Scientist: The target is a PaaI family thioesterase from a Chloroflexota bacterium: MSEPDLETRLAFVREFAQTSPYYKSMGMTLAEVGDGHAVLRLEIQAQHLNADGILHGGVLPAIADGAMGNALRTIRGEGSQVFTAEVNLQFLRPVTGGTLLADGRVVQSGRRLSFAEAEIRDEASGKVYARATGVFIIEAK

The starting binder is: MKYSREEAFEVWQELNEIRRKIAEAGGYGYFSFLYVDGPIFDKYRDEIVEALKKWREEAKKELEALQ

The two are predicted to dock like this:
Amino acid sequence: MSEPDLETRLAFVREFAQTSPYYKSMGMTLAEVGDGHAVLRLEIQAQHLNADGILHGGVLPAIADGAMGNALRTIRGEGSQVFTAEVNLQFLRPVTGGTLLADGRVVQSGRRLSFAEAEIRDEASGKVYARATGVFIIEAK
Amino acid sequence: MKYSREEAFEVWQELNEIRRKIAEAGGYGYFSFLYVDGPIFDKYRDEIVEALKKWREEAKKELEALQ
């Protein structure tokens, strides 16, 4: 089977994100997609906060993982499944509210494993909240 | 299979000890997870461990540069 062109792969990633019950439940949307690149957007709302009004510690890893995974999907397209094997995230600054952008980029796309990284920042100010790396398994469907 | 699940976890723990030291030096918190259970992990365990070893060597270099 011939490799799909970039626009076909990007259309797939847009549809993947648009129809995802997980993204809908988490409040994540795809803000930008390109060759080896994906940005997820998340407006911080009550469901992301603990009882004391503090952002749940899992929110940043979740959106980082999503951004990295979608960046890989732009390379691999519909014919592959992307599974997370390992994520590491550094919490650089506290999140005080607003809207998060998780900017994911492919570092290396290998035969069986791929590597990506992400940066999470405030949409309005550009303040960097976190950086992440990830190891992903790529398997043909 | 070259590596056991236990060996994979040990390499990941080693890596995370270095990551913890880097975070302490920079004044950051950190988070890491490894999906170590399930058929897809078992199928790719050897490759995952080799990747973690690569990250470990890069993390060692980063820590040395901070000192």

Colleague: All structures and effects on binding here are computed, not measured.

Scientist: Is binding lost with Y44F+L52R?

Colleague: Yes, predicted binding falls sharply. In the starting binder, Tyr44 lies against the target's Arg112, Ile137 and Glu139 and hydrogen bonds to Glu139, while Leu52 touches target Glu86. Phenylalanine lacks the bonding hydroxyl, and arginine puts a charge in leucine's place. Either could matter, but no reliable bound structure emerges to tell us. We keep the starting design.

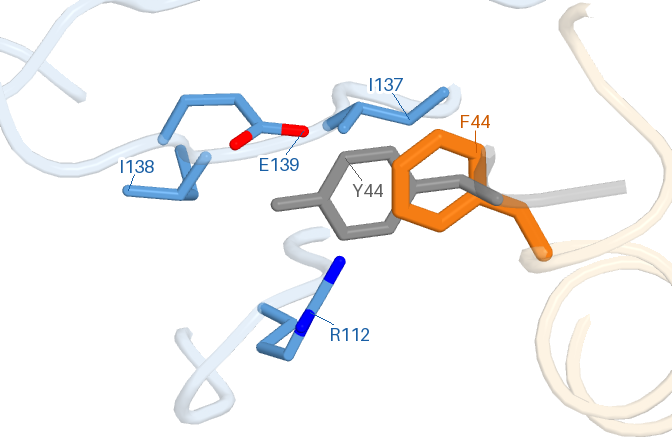
Y44F near target Arg112, Ile137 and Glu139, with the old side chain gray, the new one orange and target residues blue. Each close-up shows one of several predicted models, with close polar atoms joined by dashes; a bond that most other predictions lack is treated as absent in the text.

Scientist: Does Y35Q cost us anything in binding?

Colleague: No, it gains predicted binding and becomes the current lead. Tyr35, on the binder's strand, makes a backbone hydrogen bond with target Ala85. Gln35 keeps it, nestles against Ala85 and adds a hydrogen bond to the target's Thr84 backbone. A slim, flexible amide may suit this strand edge better than a ring.

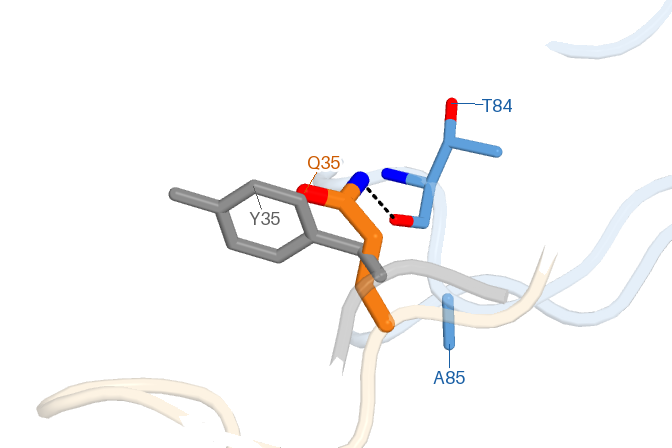
Y35Q beside target Thr84 and Ala85.

Scientist: How does A23K+L34M change affinity?

Colleague: It probably lowers it, so the candidate is dropped. Ala23, in the binder's first helix, hydrogen bonds through its backbone to target Gln90, whereas Lys23 makes no lasting contact. On the strand, Met34 touches target Glu86 as Leu34 does. Binder Arg19 also loses its bond to Gln90, so the helix may sit less well, but neither change is isolated.

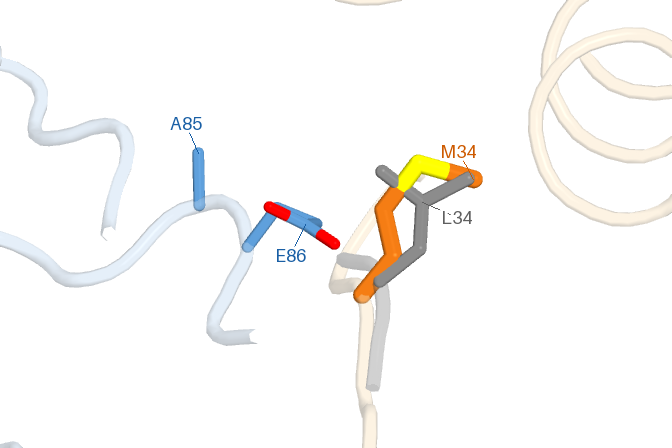
L34M beside target Ala85 and Glu86.

Scientist: Is binding lost with S32D+K43A?

Colleague: Yes, the predicted loss is large, and the lead stands. Binder Ser32 hydrogen bonds to the target's Glu86 and Val87 backbone, and binder Lys43 forms a salt bridge with target Glu139. Aspartate would put a negative charge beside Glu86, and alanine cannot form the bridge. Both are only suspects, since the candidate has no dependable placement on the target.

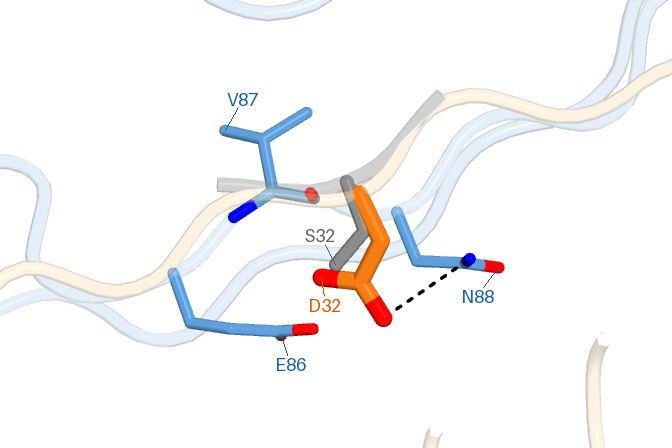
S32D near target Glu86, Val87 and Asn88.

Scientist: Does W55R cost us anything?

Colleague: No, predicted binding improves, and this becomes the current lead. Trp55, in the binder's second helix, covers the target's Phe115, Thr133 and Val135. Arg55 retains only Val135 of these but hydrogen bonds to the target's Gly134 backbone. A long side chain with a polar tip may suit this spot, although the contacts alone don't show why it beats the broader packing.

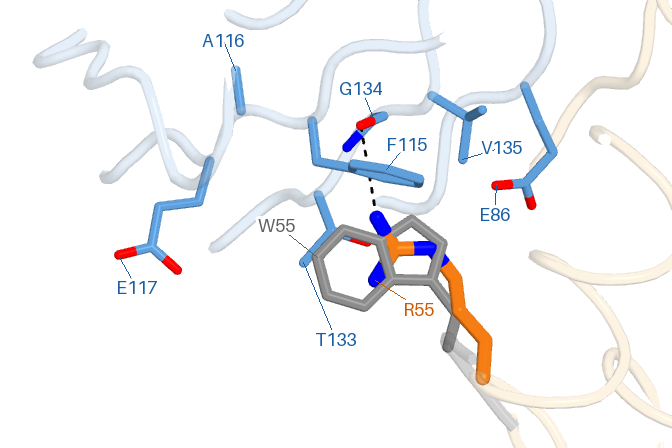
W55R near target Phe115, Thr133, Gly134 and Val135.

Scientist: What does G29Q+F31V do to affinity?

Colleague: It probably raises it, and both changes join the lead. Both sit on the binder's strand and preserve its backbone bonds, position 29 with target Phe91 and position 31 with target Leu89. Val31 touches the target's Pro61 and Phe91, as Phe31 does, and adds packing against Leu89. Binder Tyr28 trades contacts with target Phe91 and Arg93 for packing and a hydrogen bond with Gln90. Valine favors strands and glutamine is less floppy than glycine, so either might help.

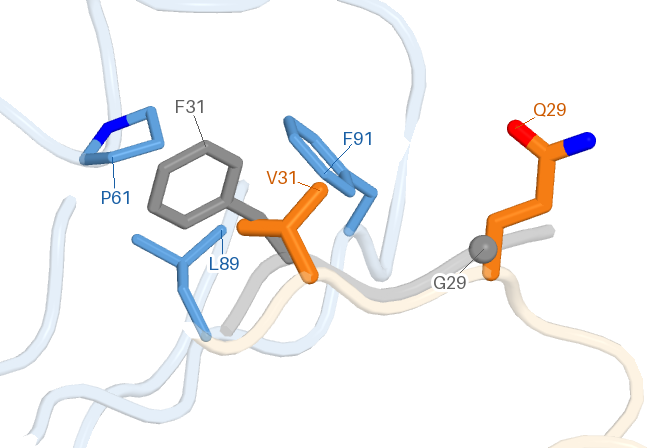
F31V and G29Q near target Pro61, Leu89 and Phe91.

Scientist: Is binding lost with Y28R?

Colleague: Yes, it declines in the prediction, so Tyr28 stays. From the binder's loop, the tyrosine rests on the target's Gln90 and Leu92 and hydrogen bonds to Gln90. Arg28 holds only Leu92. Binder Tyr30 moves against Gln90, apparently without making up for a ring that provides both a flat surface and a hydroxyl.

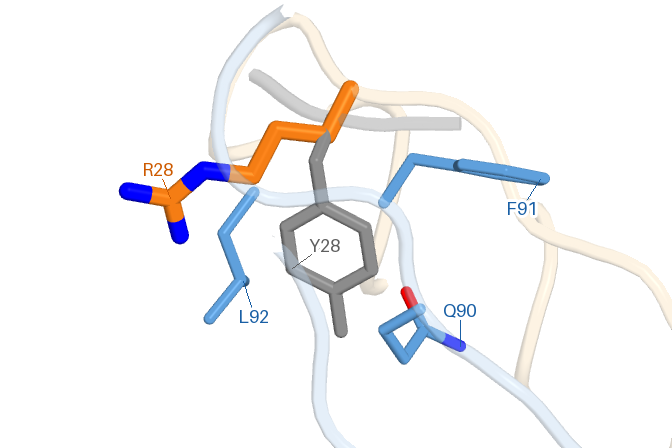
Y28R beside target Gln90, Phe91 and Leu92.

Scientist: Does I18V cost us anything?

Colleague: No, predicted binding holds, but with no clear gain we keep the lead. Neither isoleucine nor valine at this position in the binder's first helix makes steady target contact, which may be why the trim is tolerated.

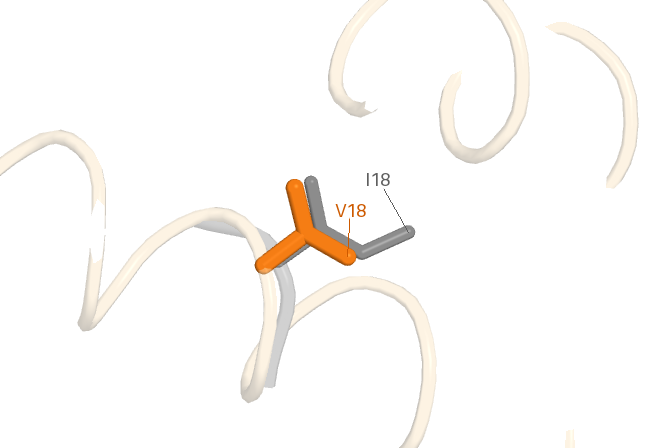
I18V, with no target residue close enough to be drawn.

Scientist: How does A25L+Y28R change affinity?

Colleague: It probably lowers it, and neither change is kept. Position 25, in the binder's first helix, has no stable target contact as alanine or leucine. Arg28 touches target Leu92 and now bonds to its backbone, but again gives up tyrosine's hold on Gln90. Y28R alone already scores as a loss, so it is the likelier cause.

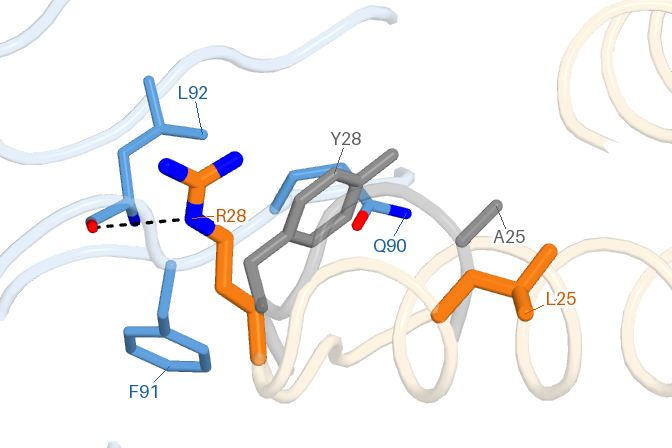
Y28R and A25L, with target Gln90, Phe91 and Leu92.

Scientist: Is binding lost with G26E?

Colleague: No, it is predicted to be preserved, and the lead is unchanged. Neither Gly26 nor Glu26, late in the binder's first helix, engages the target steadily. Binder Arg55 loses its bond to target Gly134 with no evident penalty, which cautions against leaning on that bond to explain W55R.

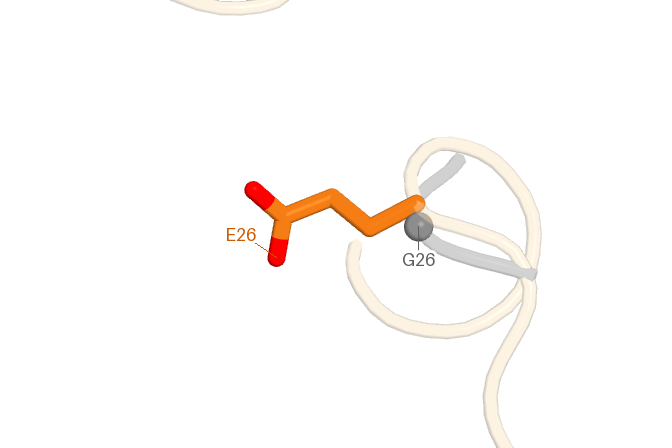
G26E, with no target residue near enough to show.

Scientist: Does I48V cost us anything?

Colleague: No, computed binding is about level, so we stay with Ile48. From the binder's second helix it meets a hydrophobic patch of the target formed by Ala85, Leu113 and Ile137. Valine reaches the same residues, so the extra carbon seems dispensable.

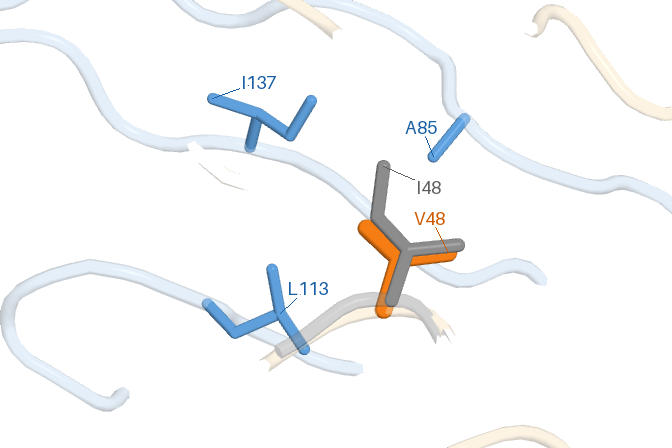
I48V against target Ala85, Leu113 and Ile137.

Scientist: How does F41V change affinity?

Colleague: It probably lowers it, so Phe41 remains. Its ring extends from the binder's second helix onto target Ile137, which Val41 only grazes. Neighboring binder Ile40 also loses contact with target Glu139. Valine is presumably too short to fill this space.

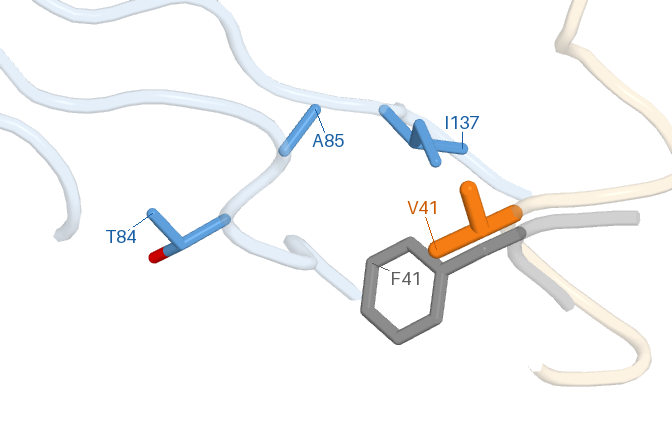
F41V near target Thr84, Ala85 and Ile137.

Scientist: Is binding lost with Q13K+Y28R?

Colleague: Yes, predicted binding drops, and the candidate is set aside. Position 13, in the binder's first helix, makes no persistent target contact as glutamine or lysine. Arg28 once more keeps target Leu92 and loses Gln90, matching the other candidates that carry it.

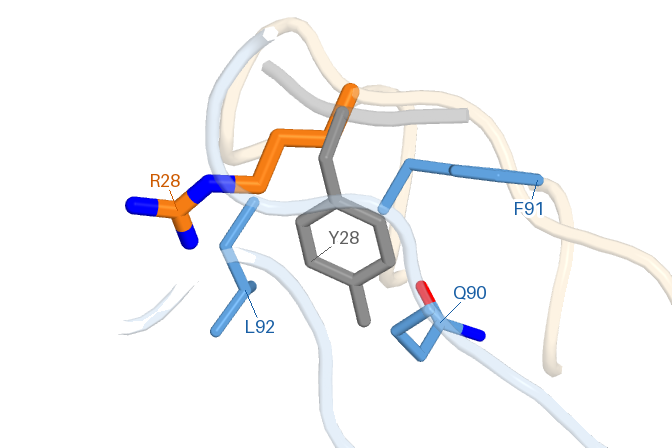
Y28R next to target Gln90, Phe91 and Leu92.

Scientist: Does I40V cost us anything?

Colleague: No, binding is expected to hold, though the lead keeps Ile40. In the binder's second helix, it touches the target's Phe83, Ile137 and Glu139. Val40 lets go of Glu139 but retains the hydrophobic partners, suggesting that those matter more.

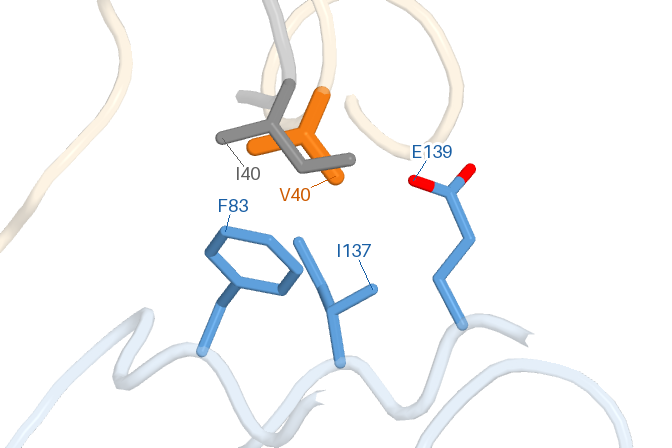
I40V near target Phe83, Ile137 and Glu139.

Scientist: How does I48Y change affinity?

Colleague: It probably lowers it a great deal, and we discard it. Tyr48 abandons the target's Ala85, Leu113 and Ile137, instead touching Val135 and hydrogen bonding to Glu86. Binder Val31 also loses target Pro61. Since valine fits at position 48, the ring is likely too bulky for the patch, and a new hydrogen bond doesn't compensate.

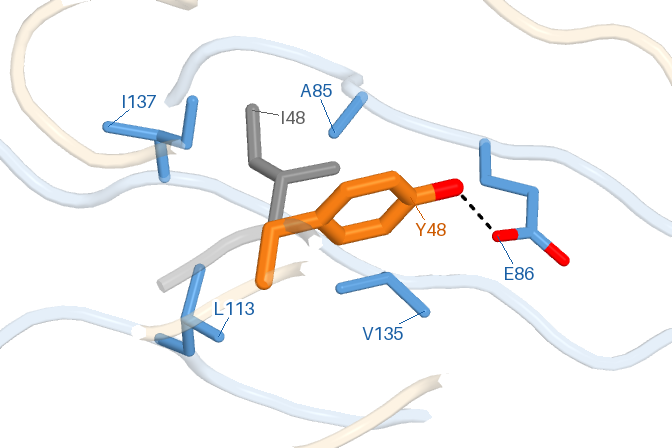
I48Y among target Ala85, Glu86, Leu113, Val135 and Ile137.

Scientist: Is binding lost with S32M+F33K?

Colleague: Yes, heavily in the prediction, so the lead stands. In the middle of the binder's strand, Ser32 bonds to the target's Glu86 and Val87, while Phe33 lies on Thr84 and Val87 and pairs with the Val87 backbone. Met32 and Lys33 lose these interactions and merely brush the target. The strand pairing appears to loosen, though we can't divide the blame.

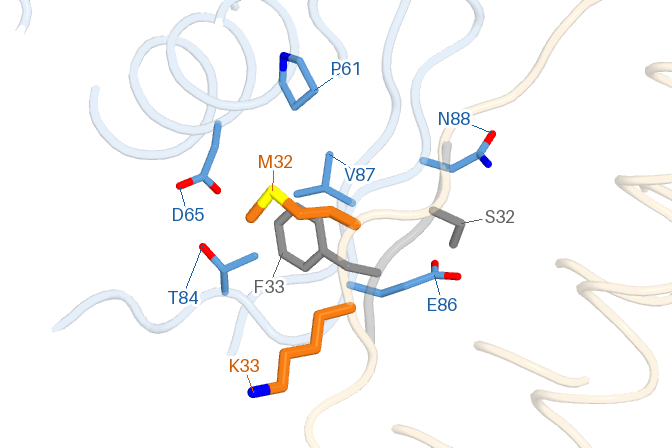
F33K and S32M near target Thr84, Glu86, Val87 and Asn88.

Scientist: Does F41L+A51S cost us anything?

Colleague: Yes, predicted binding weakens, and neither is carried forward. Both are in the binder's second helix. Leu41 touches target Ala85 in place of Ile137, and the more polar Ser51 only skims target Leu113 and Phe115, whereas Ala51 sits against Phe115. Losing Ile137 echoes F41V, but the serine may contribute too.

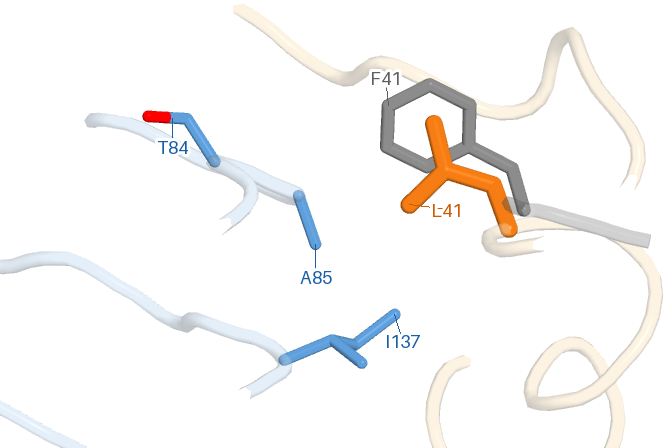
F41L near target Thr84, Ala85 and Ile137.

Scientist: How does E24P change affinity?

Colleague: It probably lowers it steeply, so Glu24 stays. Glu24, in the binder's first helix, has no steady target contact. Pro24 touches target Leu92, but binder Tyr28 leaves Gln90 for the target's Phe91 and Pro94. Proline cannot donate the backbone hydrogen bond a helix needs, so it may distort the helix and displace the following loop.

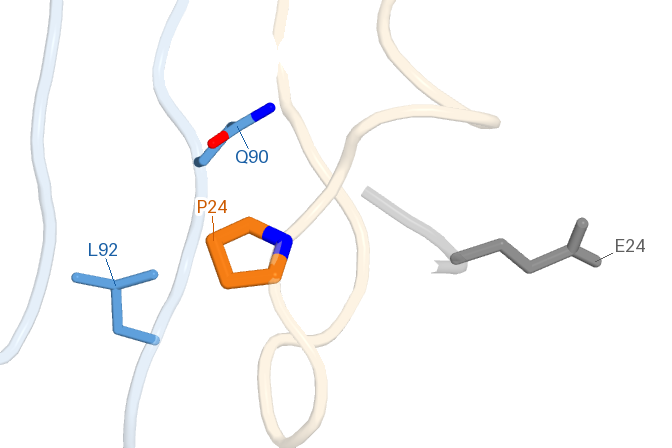
E24P with target Gln90 and Leu92, the old binder overlaid on the new pose.

Scientist: Which design comes out best overall?

Colleague: The one carrying G29Q+F31V+Y35Q+W55R, predicted to bind far better than the start, with a confidently modelled interface: MKYSREEAFEVWQELNEIRRKIAEAGGYQYVSFLQVDGPIFDKYRDEIVEALKKRREEAKKELEALQ

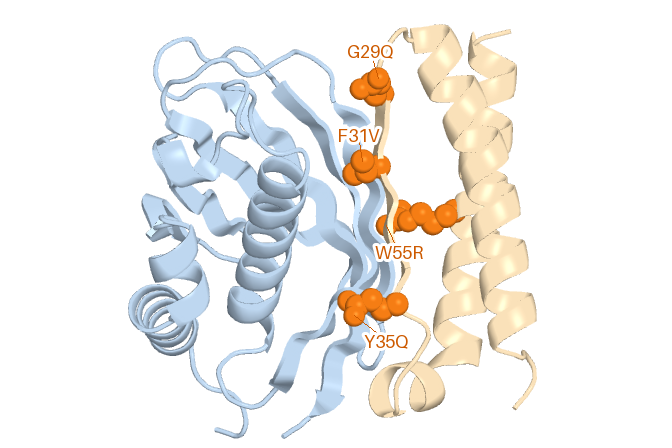
The final complex, target pale blue and binder pale orange, with side chains that differ from the start as orange spheres.

Scientist: So what does this target want from a binder?

Colleague: The predictions favor a binder strand paired along the target's Ala85, Val87, Leu89 and Phe91. On that strand, the best design has Gln29 with Val31, a small hydrogen-bonding Ser32, an aromatic Phe33, and Gln35 reaching the target's Thr84 backbone. Just before it, tyrosine at 28 is preferred to arginine for holding target Gln90 and Leu92.

They also favor a helix covering the target's hydrophobic face, with isoleucine or valine at binder positions 40 and 48, phenylalanine at 41, and arginine over tryptophan at 55. Around this, binder Arg19 pairs with target Glu86, Glu47 with target Arg112, and Lys43 and Tyr44 with target Glu139, though none of these is tested alone.

The predictions argue against a bulky ring at binder position 48, a short side chain at 41 and proline at 24. Replacing Ser32 also looks risky, although that evidence comes only from paired changes.